Interviewer: The target is a carboxypeptidase regulatory-like domain-containing protein from Flavobacteriales.

Target sequence: MSQNSCEPQYISNSRVYAEGNISSVERADIAVKLFADDILISETVTNRDGNFALGGPGTSGEKTLYFNRKIISFNTSNKDCSLSYDSLSIILPAKNTSYKFPQIVLEQ

Starting nanobody, numbered sequentially along its chain: QVQLVESGGGLVRTGGSLRLSCAASGSLSILNTVKWYRQAPGLQREWIATIYAGGRTAYASSVEGRFTGSRENEETVYLYLNNLEPEDTAVYYCEVFSPEEQESYWGQGTQVTVSS

Computed backbone of the complex, before any changes:
């Protein structure tokens, strides 16, 4: 069992992880990028069902989850997540290391 | 073509104030994270402020409390320079980062000169 995934035996003290589902009509192969400031930490594409998961080493600074389309709405139990001014990113509060977005709706 | 333009520099006395502007043209969005830097003659470019895409701001210790960044509209990011000192004399630059292209864009700079 190998990987670059977040296996418990390889966890560092400074990790960030985000996962979610894009519930829009077009939901597959949507690019998702995770940034700390200007530094790309991780990127992926959604699967057929609109699911994504990504993560990497944590850093100081603002973390953002970037989509190449405007975000209409999102759900999360993580307090204080908000939309960026241009609605292309979800702003992730620096206090957390794990973020879950069960439903994200993007503009078509 | 995409351009990022700083303006608002000038000559001011010690203790004075200026408002710098950073505006983008073309397809470049000023609504993403904007950083301000300055470069005094003979020195390396120094980071001084960040205005994040979500609106939070951060400052270098040399300017904290005197400089304030803000987003007051969708077209322009401002940097308010207060209680200016001769050591603040520099060319001031803004930089905007594009997450889609994973590239930064810079302006040509605006000169700030603080006289005794």
């Amino acid at each position: 069992m190998s990987q670059n995934s977040c296996e418990p035996q390889y966890i560092s003290n400074s990790r960030v992880y985000a996962e979610g589902n894009i519930s829009s009509v077009e939901r597959a192969d949507i690019a998702v990028k995770l940034f700390a400031d200007d530094i790309l930490i991780s990127e992926t594409v959604t699967n057929r069902d609109g699911n994504f998961a990504l993560g990497g080493p944590g850093t100081s600074g603002e973390k953002t989850l970037y989509f190449n389309r405007k975000i209409i709405s999102f759900n999360t139990s993580n307090k204080d997540c908000s939309l960026s001014y241009d609605s292309l990113s979800i702003i992730l509060p620096a206090k957390n290391t794990s973020y879950k977005f069960p439903q994200i709706v993007l503009e078509q | 073509q995409v351009q990022l333009v700083e303006s608002g520099g000038g000559l001011v006395r010690t203790g004075g104030s200026l408002r710098l502007s950073c505006a983008a043209s073309g397809s470049l969005s000023i609504l993403n994270t904007v950083k301000w830097y300055r470069q005094a003659p003979g020195l390396q470019r120094e980071w001084i402020a960040t205005i994040y895409a979500g609106g939070r701001t951060a400052y270098a210790s040399s300017v904290e409390g005197r400089f304030t960044g803000s987003r007051e509209n969708e077209e322009t990011v401002y940097l308010y320079l207060n209680n200016l000192e001769p050591e603040d004399t520099a060319v001031y630059y803004c930089e905007v980062f594009s997450p889609e292209e994973q590239e930064s864009y810079w302006g040509q700079g605006t000169q700030v000169t603080v006289s005794s």

All structures and binding outcomes here are computed predictions, with no experiment behind them.

The first candidate carries L31K and N32H in CDR1. What happens?

Designer: Binder L31 rests against target Y85 and D86, while N32 only grazes target D86. The pair underperforms the starting design in silico, and no reliable binding pose emerges. Losing leucine's nonpolar contact may contribute, though the two edits cannot be separated.

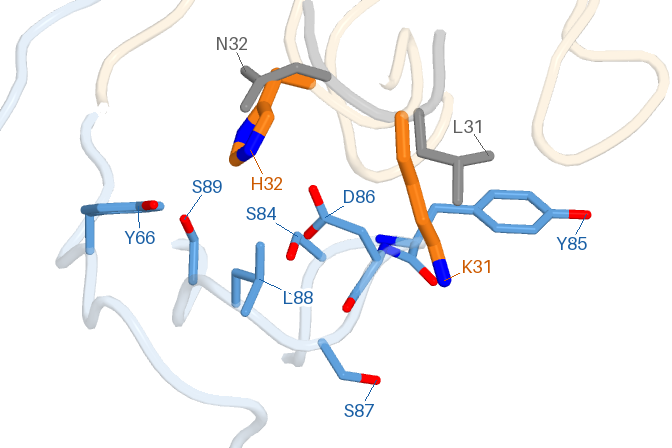
L31K and N32H laid onto the earlier pose near target Y85 and D86, with old side chains gray, new ones orange and target residues blue. Throughout, dashed lines are the polar contacts of just the one model drawn; the text follows the consensus of the predictions, so the two can differ.

Interviewer: What about L31R with P99S and Q102I?

Designer: Besides L31, this replaces two CDR3 residues: P99 lies against target F35 and Y66, and Q102 against target F35 and L40. The combination is expected to reduce affinity. Its placement is uncertain, perhaps because several contacts with nonpolar surface change together.

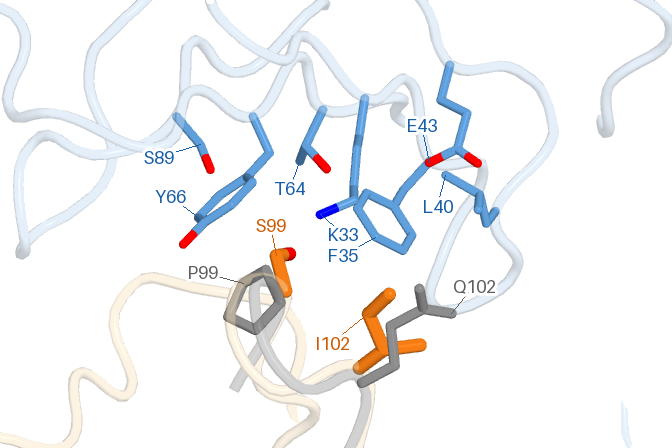
P99S and Q102I near target F35, L40 and Y66.

Interviewer: And K35N, Y52H and G54W?

Designer: Binder K35 forms a salt bridge with target D38. In CDR2, Y52 touches target E62 and G54 skims target I91. This candidate underperforms in silico, so the starting sequence remains the working design. There is no dependable pose, and either the lost charge pair or tryptophan's bulk could be responsible.

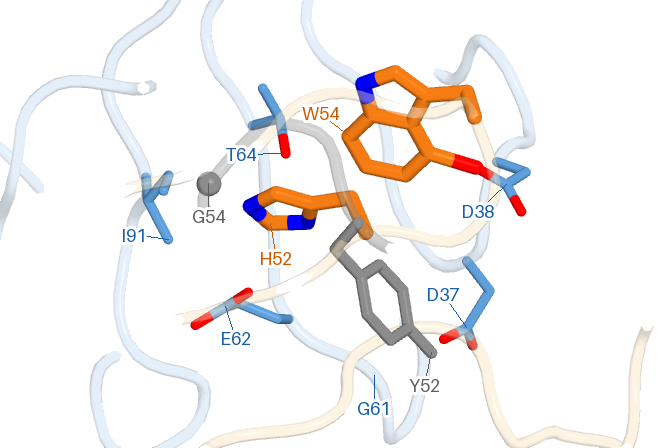
Y52H and G54W near target D37, E62 and I91.

Interviewer: How do A53S, G54S and Q102L fare?

Designer: Binder A53 shares a backbone-to-backbone hydrogen bond with target Y85, G54 hardly reaches target I91, and Q102 covers target F35 and L40. These edits are expected to enhance affinity and enter the working design. S53 keeps the backbone bond, S54 hydrogen-bonds to target E62 and meets I91, and binder Y52 gains contact with target D37. L102 offers the same hydrophobic patch a nonpolar partner. Either that match or the added hydrogen bond could explain the gain.

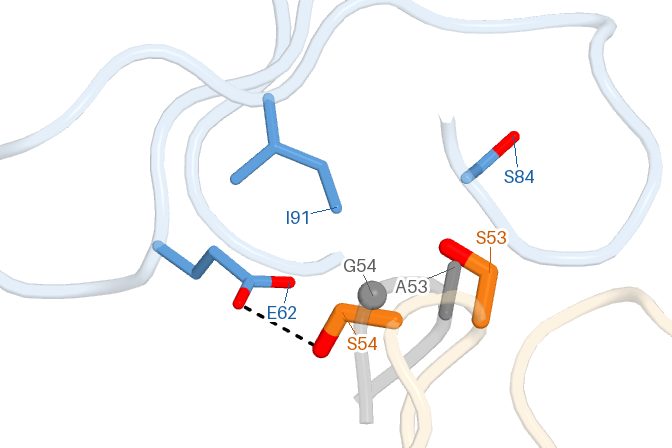
A53S and G54S near target E62, S84 and I91.

Interviewer: What comes of S53L with F97Y?

Designer: Binder S53 has that backbone bond to target Y85, and F97 in CDR3 sits against target F35 and D38. In silico, the pair underperforms the working design. Y97 retains its neighbours and binder E100 gains a salt bridge to target K33. However, L53 trades its backbone bond for contact with target S84, and binder Y52 leaves target D37. Leucine may be displacing CDR2.

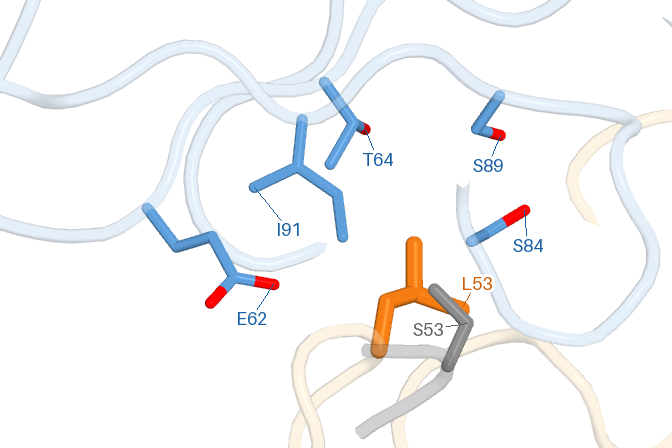
S53L near target T64, S84 and I91.

Interviewer: Back in CDR1, what do N32F and T33V do?

Designer: Binder N32 only brushes target D86, and T33 has no consistent partner. This candidate outperforms by a wide margin in silico and becomes the working design. F32 now meets target F35, V33 rests on target D38, and binder S54 adds a backbone hydrogen bond to target E62. Bringing two aromatic rings together plausibly buries more nonpolar surface, although the gain belongs to both edits jointly.

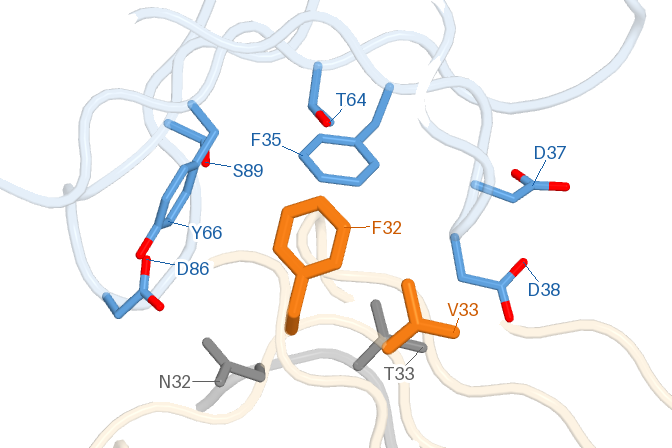
N32F and T33V near target F35, D37 and D38.

Interviewer: Suppose the edits are F32R and S53T?

Designer: Binder F32 leans on target F35, while S53 now makes only glancing contact around target E62, Y85 and I91. The change is expected to reduce affinity. T53 gains a backbone hydrogen bond to target E62 and touches T64 and I91, while binder R32 hydrogen-bonds to target S89. These additions probably cannot replace the aromatic contact.

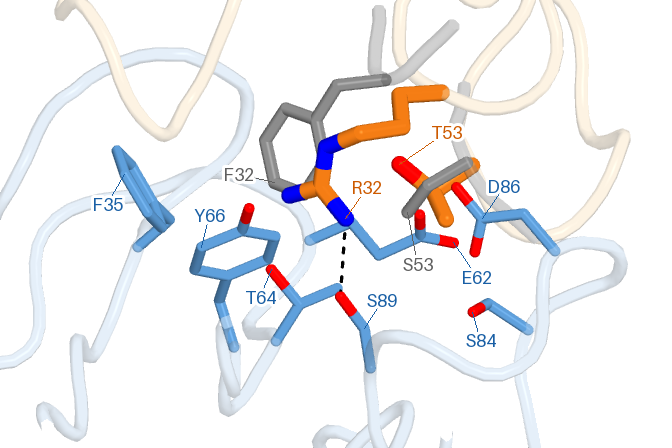
F32R and S53T near target F35, E62 and S89.

Interviewer: How about S54T and R56M in CDR2?

Designer: Both old residues engage target E62, S54 through hydrogen bonds and R56 through a salt bridge. S54 also touches target I91. The candidate underperforms severely in silico, with no trustworthy pose. Threonine's extra methyl may crowd the site just as methionine removes a complementary charge.

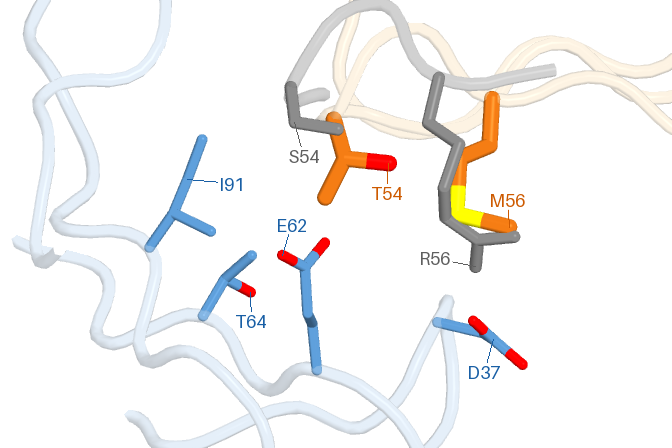
S54T and R56M near target E62 and I91.

Interviewer: What if S53A and S54G restore the original residues?

Designer: Binder S53 is only loosely engaged, whereas S54 bonds to target E62 and touches I91. Predicted affinity is about unchanged, and the working design keeps both serines. A53 and G54 each make a backbone hydrogen bond to target E62, suggesting that the main chain can hold this spot without the hydroxyls.

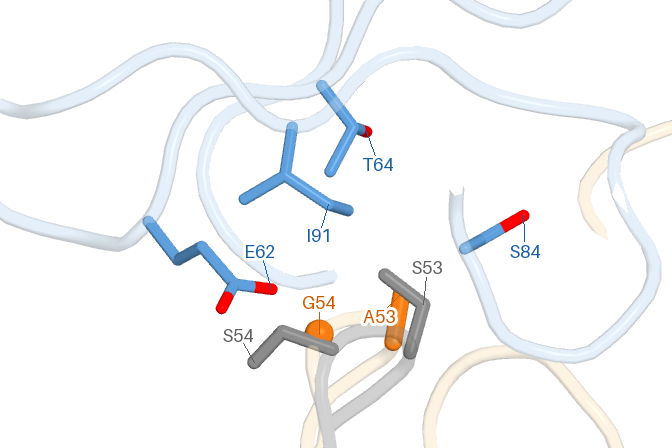
S53A and S54G near target E62, T64 and I91.

Interviewer: What does Y52H do by itself?

Designer: Binder Y52 lies against target D37. The edit is expected to enhance affinity and joins the working design. H52 hydrogen-bonds to target D37 and touches E62, and binder S53 gains a backbone bond to that glutamate. Binder V33 moves from target D38 to D37, while binder E95 comes near the like-charged target D38. The smaller polar ring seems to suit this acidic patch, a benefit hidden when it came with K35N and G54W.

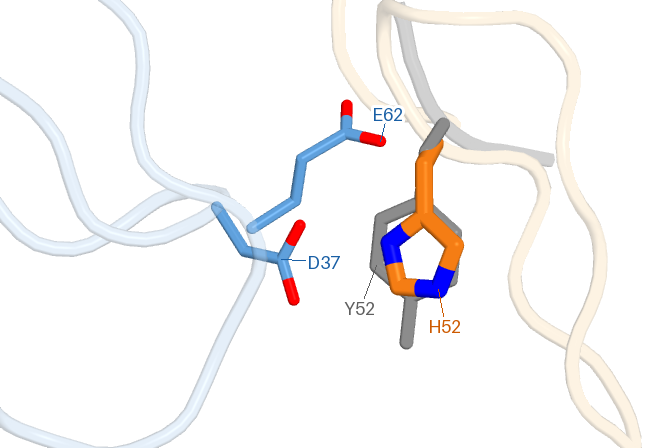
Y52H near target D37 and E62.

Interviewer: And S54F alone?

Designer: Binder S54 bonds to target E62 through both backbone and side chain, and touches I91. Phenylalanine is expected to reduce affinity sharply. It contacts the same residues, but those bonds vanish along with the one from binder S53, and H52 loses its contact with target E62. The ring probably pushes the loop out of hydrogen-bonding position.

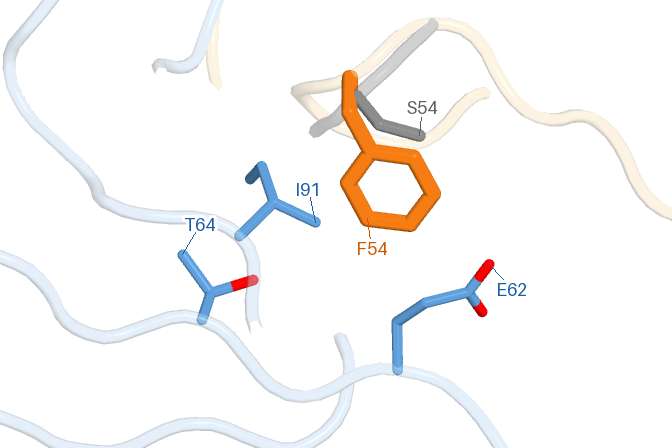
S54F near target E62, T64 and I91.

Interviewer: Where does R56K with F97Y land?

Designer: Binder R56 pairs with target E62, and F97 contacts target F35 and D38. The candidate performs about equally in silico and is not carried forward. Y97 preserves the ring's contacts, while K56 scarcely reaches target E62. That salt bridge therefore looks dispensable, at least with a positive charge still nearby.

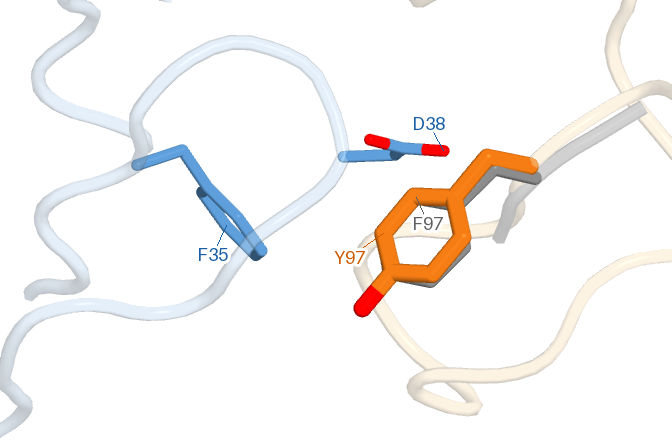
F97Y near target F35 and D38.

Interviewer: What is the prediction for S53V?

Designer: Binder S53 bonds to target E62 through its backbone. Expected affinity stays roughly level, so serine remains. V53 keeps the bond and adds contact with target T64, while binder L31 loses target Y85. The gain and loss may cancel.

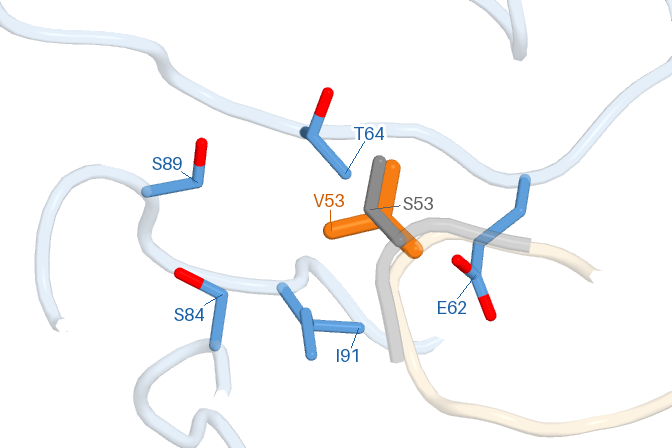
S53V near target E62 and T64.

Interviewer: In CDR3, what about P99Y?

Designer: Binder P99 nestles against target F35 and Y66, with a backbone hydrogen bond to target K33. The edit greatly underperforms in silico. Y99 keeps those contacts and adds hydrogen bonds to target T64 and the backbone of D37. Yet binder L31, F32 and S53 lose their links to target Y85, F35 and E62, respectively. The larger residue apparently gains locally at the other loops' expense.

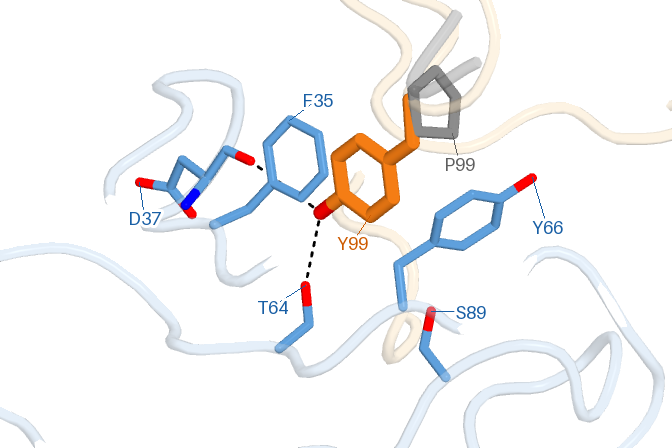
P99Y near target F35, D37, T64 and Y66.

Interviewer: How do S53H, S54W and F97R behave together?

Designer: Both binder serines hydrogen-bond to target E62, and F97 lies on target F35 and D38. This set is expected to reduce affinity substantially. The pose shifts: H53 touches target T64 and I91, and W54 target E62 and I91, but neither retains the hydrogen bonds. R97 keeps only target D38. Crowding in CDR2 and the lost aromatic contact may both matter.

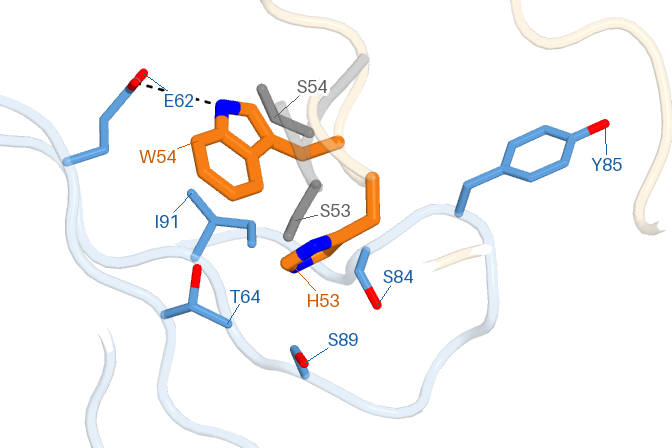
S53H and S54W near target E62, T64 and I91.

Interviewer: What follows from V33T, H52Y and S53A?

Designer: Binder V33 touches target D37, H52 bonds to that aspartate, and S53 bonds to target E62. In silico, these reversions underperform heavily. T33 and A53 make only faint contact, and Y52 rests on target D37 and E62 without a hydrogen bond. The grip on the acidic patch likely loosens at several points at once.

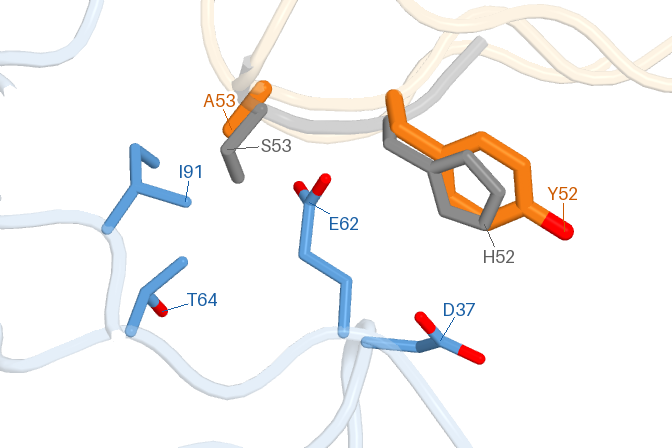
S53A and H52Y near target D37 and E62.

Interviewer: And F32D?

Designer: Binder F32 sits against target F35. Aspartate is expected to reduce affinity greatly, and no convincing pose results. It removes the ring and puts a negative charge near an already acidic surface, both plausible penalties.

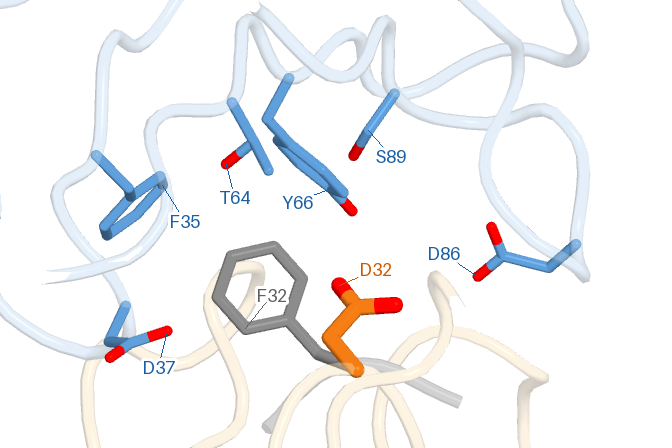
F32D laid onto the earlier pose near target F35, D37 and D86.

Interviewer: Which design comes out best overall?

Designer: The working design with N32F, T33V, Y52H, A53S, G54S and Q102L. It far outperforms the start in silico, and its interface is predicted with confidence.

Its sequence: QVQLVESGGGLVRTGGSLRLSCAASGSLSILFVVKWYRQAPGLQREWIATIHSSGRTAYASSVEGRFTGSRENEETVYLYLNNLEPEDTAVYYCEVFSPEELESYWGQGTQVTVSS

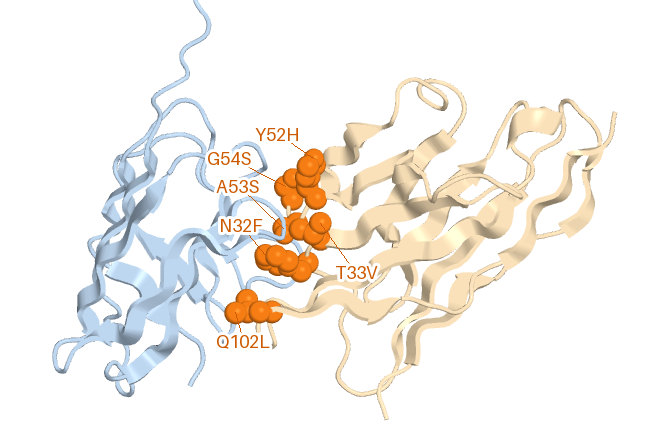
The whole final complex, with the target pale blue, the binder pale orange and side chains that differ from the start as orange spheres.

Interviewer: So what does this target want from a binder?

Designer: The predictions favor nonpolar cover around target F35, supplied by binder F32, F97, P99 and L102, with tyrosine apparently tolerated at 97. For the acidic loops bearing target D37 and E62, they favor histidine at binder position 52 and a small residue at 54, serine or glycine, which lets the CDR2 backbone form hydrogen bonds. Binder position 53 accepts serine or valine, and V33 adds contact with target D37.

Around these, binder L31 rests on target Y85 and D86, while binder K35, R56 and E100 pair with target D38, E62 and K33, respectively, though their individual value is not isolated. The predictions argue against charge at binder position 32, possibly also at 31, and against bulky rings at 54 or 99. Extra contacts seem to help only when the neighbouring loops can keep their main ones.